Client: Which surface of the target does the binder cover?

Consultant: It lies along an exposed strand near the N-terminus of a Brachyspira methyltransferase domain-containing protein, and over the neighboring sheet and loops. All structures and binding effects here are computed, not measured.

Client: The target sequence is: MFDVFTSFETIEHVNDEDTQMKEVKRVLKKGGLYILSTPNNWGLTEFHVKDYDYFSIKELVSKYFKIQKIYNQNSETANTKRQIIETTESNYKEAECFIIVAIKE

The starting binder is: GKLSLRPPLDLARRKGLTPEELIKRALEIVRTILKKEGKAKDEIPRAVIEIPISEKPPKRIIEVLEVQ

Here is the predicted structure of the unmutated complex.
């Protein structure tokens, strides 16, 4: 059992996201954190079998976990101080990727 | 297509970072998040780190990181 399950840039490649979520939940301790990231609405590609946006990733994660926080993650290397900021109703469209922090209750 | 529109860890992989270097970057992100959430500690908790290491189909590295 783990205190933290971190899964970056992965869920968009998974055909059966519900099974992925259940497996993460199974291996986490109660009160454990699930930290995941995924691109913001980049479209389907040969490699991305799912296309999440702010609303659809929230919907998926909240089926299995309590969401604590969402961050915009931008890949700008010139300004590392501003690459991870809290997602809001006024800025979610600007995200390159989201980072979701969720808890197993 | 162009590499300029890629997630941060995938872009780092394509620029030549090894899986070990990618895990270190992932850990830096985790520590940043834990600090922002007020959960930072002196030691890293027991964690799984799952990151992409290829494009087709995604291959994942699962690292179990334990702290003292």
């Amino acid at each position: 059992m783990f205190d933290v399950f971190t899964s970056f840039e992965t869920i968009e490649h998974v055909n059966d996201e519900d099974t992925q979520m259940k497996e993460v939940k199974r291996v986490l301790k109660k009160g454990g954190l699930y930290i995941l990231s995924t691109p913001n609405n980049w479209g389907l590609t040969e490699f991305h079998v799912k296309d999440y946006d702010y609303f659809s990733i929230k919907e998926l994660v909240s089926k299995y976990f309590k969401i604590q926080k969402i961050y915009n993650q931008n890949s700008e290397t010139a300004n590392t101080k501003r690459q991870i900021i809290e997602t809001t109703e006024s800025n979610y469209k600007e995200a390159e990727c989201f980072i979701i922090v969720a808890i197993k209750e | 297509g162009k590499l300029s529109l890629r997630p941060p860890l995938d872009l780092a992989r394509r620029k030549g970072l090894t899986p070990e270097e990618l895990i270190k970057r992932a850990l830096e992100i985790v520590r940043t998040i834990l600090k922002k959430e007020g959960k930072a500690k002196d030691e890293i908790p027991r964690a799984v780190i799952e990151i992409p290491i290829s494009e087709k189909p995604p291959k994942r590295i699962i690292e179990v990181l334990e702290v003292q």

What do Ala47Trp and Arg60Leu do in this binder?

Consultant: They are predicted to destabilize the complex greatly. Trp47 touches target Val4, as alanine does, while Leu60 gives up arginine's contact with target Thr10 and hydrogen bond to Gln20. Backbone hydrogen bonds from binder Leu9 and Asp10 to target Glu9 also disappear. Either replacement could be responsible.

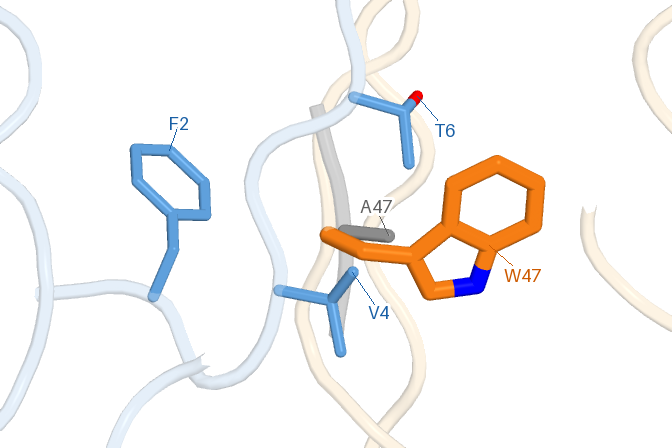
Ala47Trp near target Phe2, Val4 and Thr6, with the old side chain gray, the new one orange and target residues blue. Here and below, any dashes link polar atoms that lie close in one sampled model; the text goes by what most predictions agree on, which may be fewer bonds.

Client: And Pro7Gln with Arg60Leu?

Consultant: That variant scores below the incumbent, our best design so far, which is still the start. Binder Pro7 nestles against target Glu9, Pro39, Trp42 and Cys97, whereas glutamine only grazes Ser75 and Thr77. Leu60 again makes no lasting contact, and the backbone bonds to target Glu9 are lost.

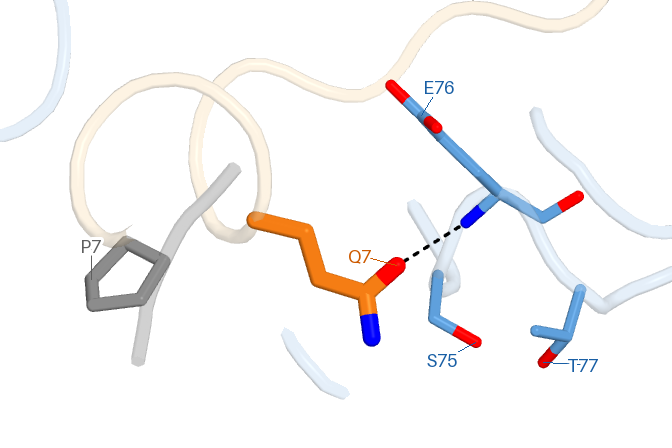
Pro7Gln near target Ser75, Glu76 and Thr77, with the old binder laid onto the new pose.

Client: What about Ile29Val and Lys56Pro?

Consultant: They score level with the incumbent, which stays. The smaller Val29 still reaches target Phe8. Pro56 keeps lysine's contact with target Phe47 but loses its salt bridge to Glu46, suggesting that this charge pair is dispensable.

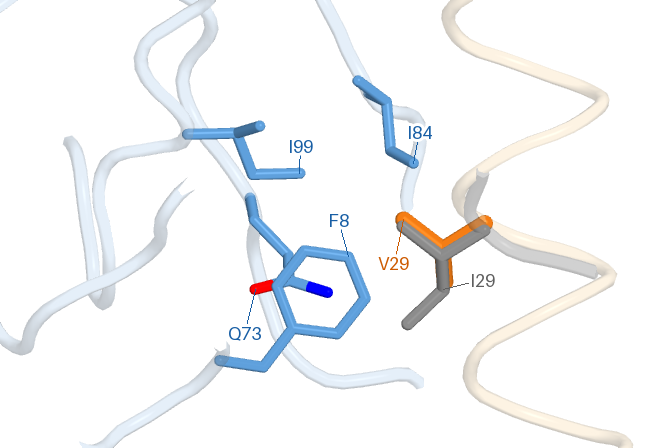
Ile29Val near target Phe8, Gln73, Ile84 and Ile99.

Client: How do Glu50Val and Arg60Ser fare?

Consultant: The pair is computed to be neutral and is not kept. Val50 loses glutamate's hydrogen bonds to target Ser7 and Gln20, and Ser60 loses arginine's contacts. However, valine suits a strand, rests against target Phe5 and Ser7, and preserves the backbone pairing with Thr6 and Phe8, which may matter more.

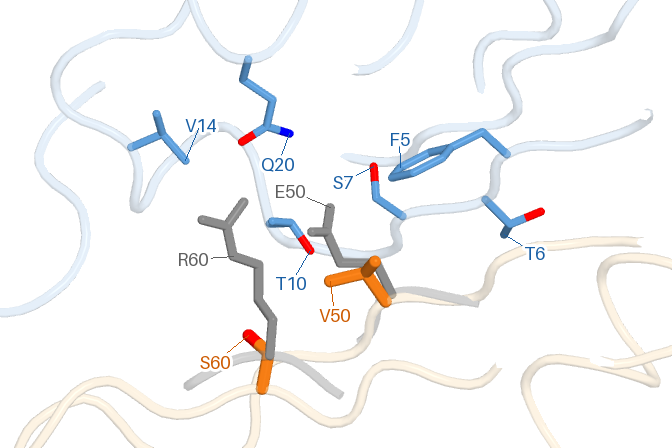
Glu50Val and Arg60Ser near target Phe5, Ser7, Thr10 and Gln20.

Client: What happens with Pro8Gln and Glu37Gly?

Consultant: This is expected to be a much weaker binder. In the incumbent, Pro8 rests on target Gln73 and Ser75, while Glu37 forms a salt bridge with target Lys69 and a hydrogen bond with Tyr71. The variant cannot be placed reliably, so its contacts are unknown. Glycine removes that side chain and may loosen the second helix, while glutamine may relax the loop.

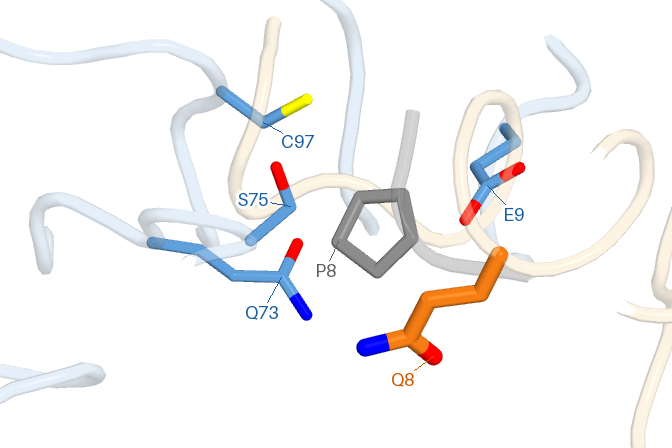
Pro8Gln near target Glu9, Gln73, Ser75 and Cys97, with the variant laid onto the earlier pose.

Client: And Pro45Ile with Val48Ile?

Consultant: Together they are predicted to stabilize the complex, and this becomes the incumbent. Both lie in the binder's first strand. Ile45 adds target Val4 to proline's contact with Asp3. Ile48 keeps valine's contacts with target Phe2 and Phe5 and its strand pairing, adding a backbone hydrogen bond to Thr6. Branched hydrophobic side chains plausibly suit this nonpolar edge, though the credit cannot be divided.

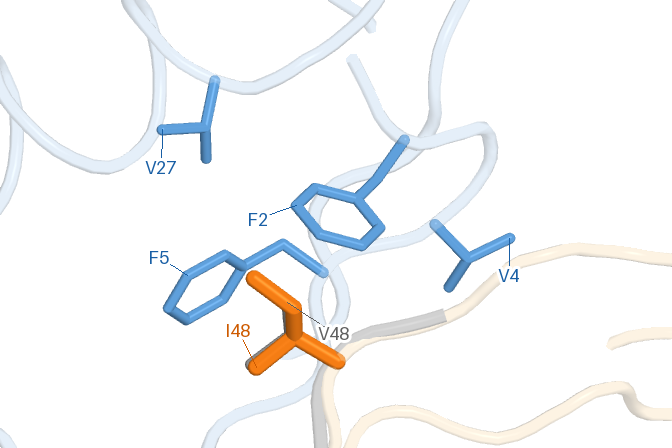
Val48Ile near target Phe2, Val4, Phe5 and Val27.

Client: From there, what do Lys36Glu and Ile48Ser do?

Consultant: They are computed to be unfavorable. Binder Lys36 lies against target Tyr71 and Ile84, but glutamate only brushes Tyr71. Ser48 retains the backbone bonds and still meets target Phe2 and Phe5, yet a small polar group probably covers those rings poorly.

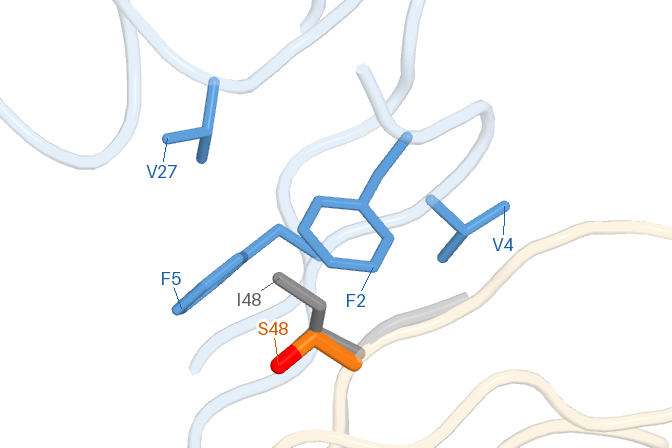
Ile48Ser near target Phe2, Val4, Phe5 and Val27.

Client: What about Lys36Leu and Arg60Phe?

Consultant: The predicted stability is about unchanged, so the incumbent stays. Leu36 keeps target Tyr71 but loses Ile84. In this incumbent, Arg60 hydrogen-bonds to target Thr10, His13 and the Glu9 backbone. Phenylalanine merely leans on Thr10 and His13, so those bonds appear inessential here.

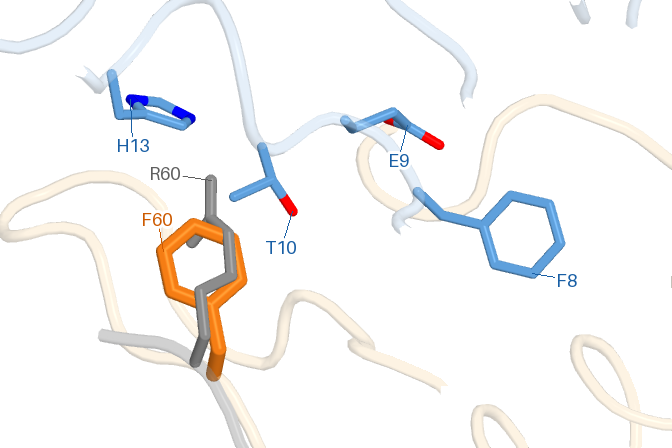
Arg60Phe near target Phe8, Glu9, Thr10 and His13.

Client: And Asp10Gly with Ile49Leu?

Consultant: They score alongside the incumbent and are not carried forward. Binder residue 10 bonds to target Glu9 through its backbone, which glycine can still do. In the first strand, Leu49 trades isoleucine's contact with target Phe8 for one with Thr6.

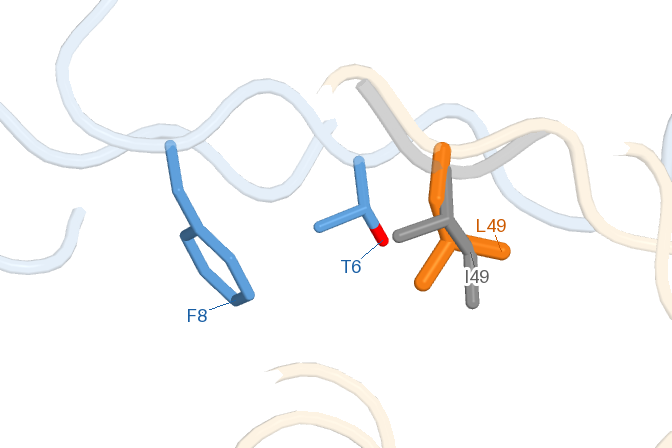
Ile49Leu near target Thr6 and Phe8.

Client: How about Glu37Arg and Arg60Lys?

Consultant: A weaker binder is expected. Glu37 pairs with target Lys69 and hydrogen-bonds to Gln68 and Tyr71. Arginine abandons these for target Leu33, perhaps repelled by the lysine. Lys60 also loses arginine's contacts, so the charge reversal may not be the only cause.

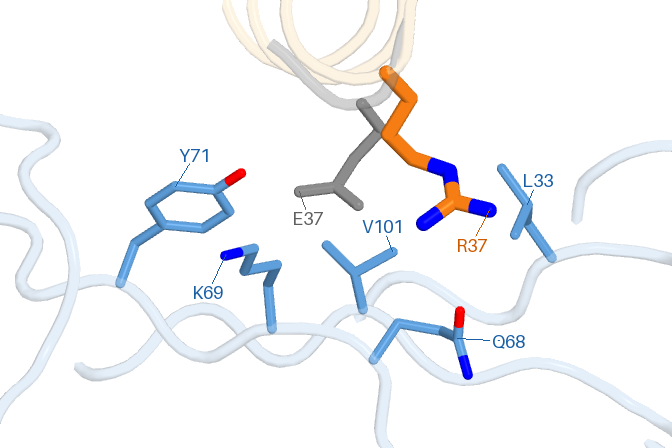
Glu37Arg near target Leu33, Gln68, Lys69, Tyr71 and Val101.

Client: What comes of Pro7Glu and Ile44Gln?

Consultant: The variant scores above the incumbent and replaces it. Glu7 exchanges proline's contacts with target Glu9, Trp42 and Cys97 for a backbone hydrogen bond to Gln73. Loop residue 44 only skims target Asp3, before and after. The first loop may settle better, or glutamine may suit an exposed site, but the contacts do not decide this.

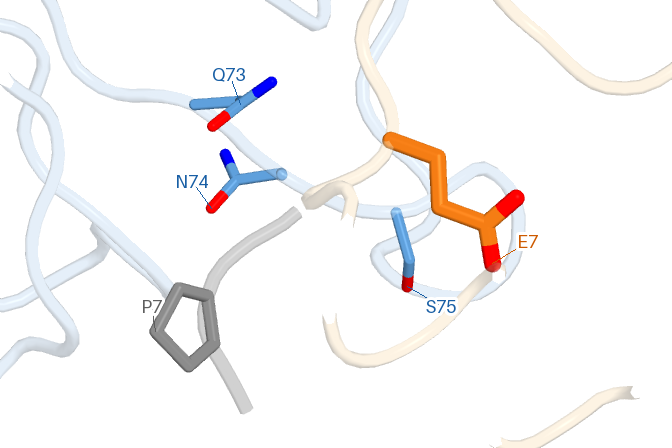
Pro7Glu near target Gln73, Asn74 and Ser75, with the old binder laid onto the new pose.

Client: Building on that, what about Ile51Tyr and Lys56Glu?

Consultant: They are computed to be strongly unfavorable. Ile51 has no persistent partner, and tyrosine only grazes target Phe8 and Thr10. Glu56 loses lysine's contact with target His13. Farther away, the salt bridge from binder Glu37 to target Lys69 breaks, suggesting a wider disturbance.

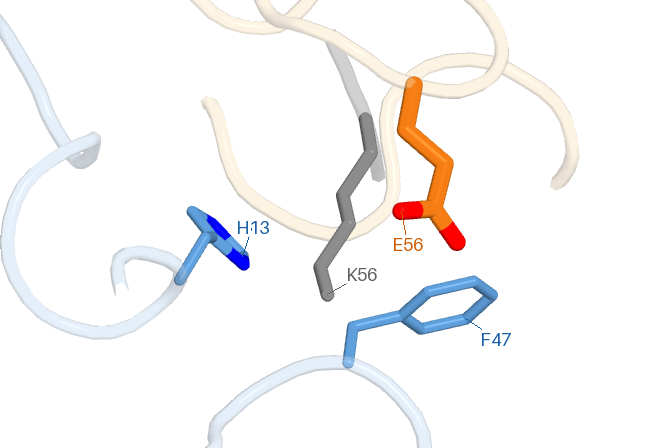
Lys56Glu near target His13 and Phe47.

Client: And Leu11Trp with Arg60Ser?

Consultant: These score far below the incumbent. Leu11, in the first helix, rests on target Trp42. Tryptophan loses that contact and the binder sits differently, perhaps because the ring is too bulky. Ser60 drops arginine's now faint contacts with target Phe5 and Gln20. Its presence in an earlier neutral variant points toward Trp11, without proving it.

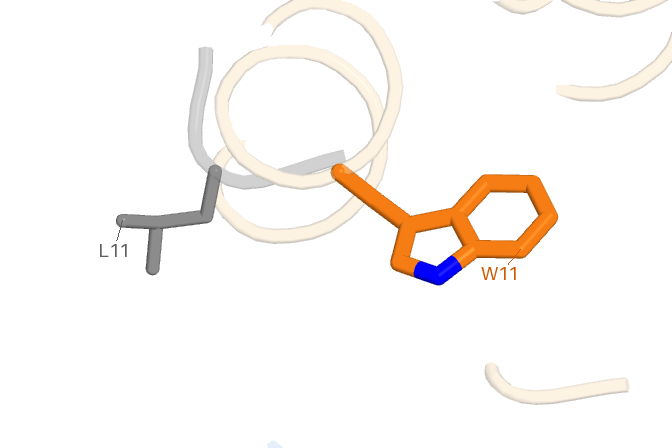
Leu11Trp, with the old binder laid onto the new pose and no target residue close enough to draw.

Client: What do Pro8Ile and Arg60Phe do?

Consultant: A large destabilization is predicted. Binder Pro8 fits against target Gln73 and Cys97, but neither new side chain holds on to the target, and the binder moves. Both variants lacking Pro8 fare badly, suggesting that its ring shapes the loop, although each carries another replacement.

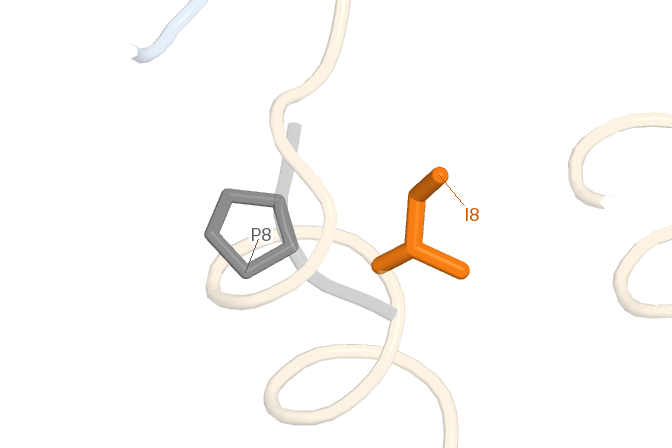
Pro8Ile, with the old binder laid onto the new pose and no target residue close enough to draw.

Client: How about Glu7Asp and Ile49Thr?

Consultant: That is expected to be a far weaker binder. Asp7 loses the backbone bond to target Gln73. Thr49 keeps isoleucine's contacts with target Thr6 and Phe8 and adds a hydrogen bond to Thr6, but offers less nonpolar surface. Binder Pro8 and Glu37 also lose interactions, which these small changes do not readily explain.

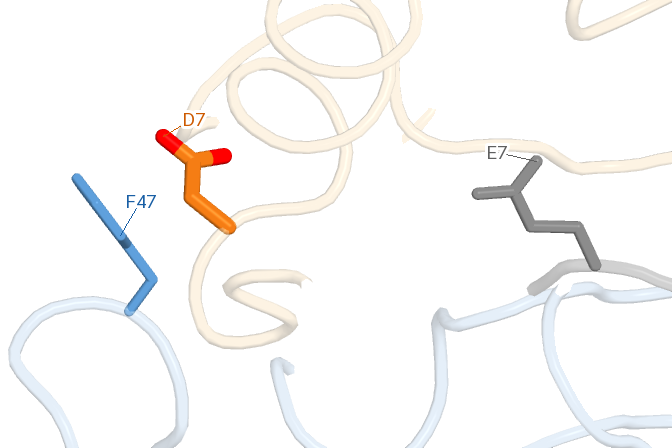
Glu7Asp with target Phe47, the old binder laid onto the new pose.

Client: And Lys56Arg with Arg60Ile?

Consultant: They score well below the incumbent, by a large margin. Arg56 keeps the charge but loses target His13, and Ile60 lacks even arginine's glancing contacts. The binder's distant links to target Gln73 and Lys69 suffer too, for no clear local reason.

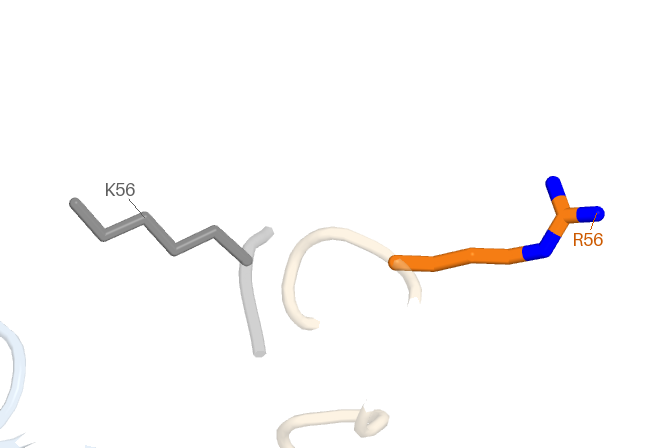
Lys56Arg, with the old binder laid onto the new pose and no target residue close enough to draw.

Client: Which design comes out best?

Consultant: The one carrying Pro7Glu, Ile44Gln, Pro45Ile and Val48Ile. It has a confidently modelled interface and is expected to be a stronger binder than the start.

Its sequence is: GKLSLREPLDLARRKGLTPEELIKRALEIVRTILKKEGKAKDEQIRAIIEIPISEKPPKRIIEVLEVQ

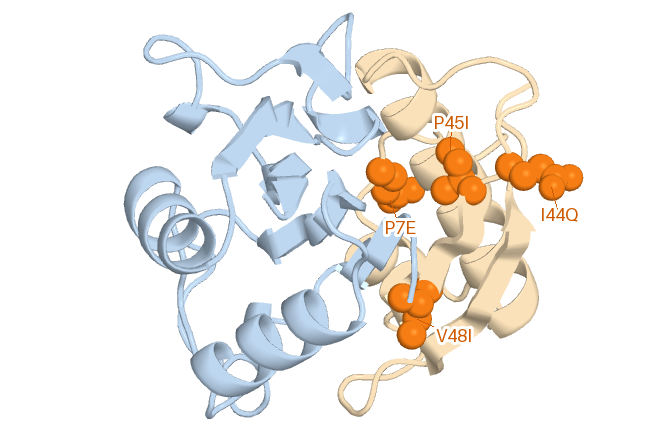
The final complex, target pale blue and binder pale orange, with side chains that differ from the start as orange spheres.

Client: So what does this target want?

Consultant: The predictions favor a binder strand, residues 46 to 50, paired with the target backbone from Asp3 to Phe8, with isoleucines at binder positions 45 and 48 covering target Phe2, Val4 and Phe5. The binder's Leu9, Ala26, Ile29, Val30 and Ile49 surround target Phe8 with nonpolar groups, while its Ile33 meets target Ile35, Tyr71 and Ile99.

They also favor binder Glu37 facing target Lys69, Glu7 and Pro8 beside target Gln73, Leu11 against target Trp42, and backbone bonds to target Glu9. Arg60's hydrogen bonds seem optional, though no variant replacing it improves.

Because replacements come in pairs, the warnings are tentative. The predictions argue against removing binder Pro8 or Glu37, putting bulky aromatics at 11, 47 or 51, and putting small polar residues at 48 or 49.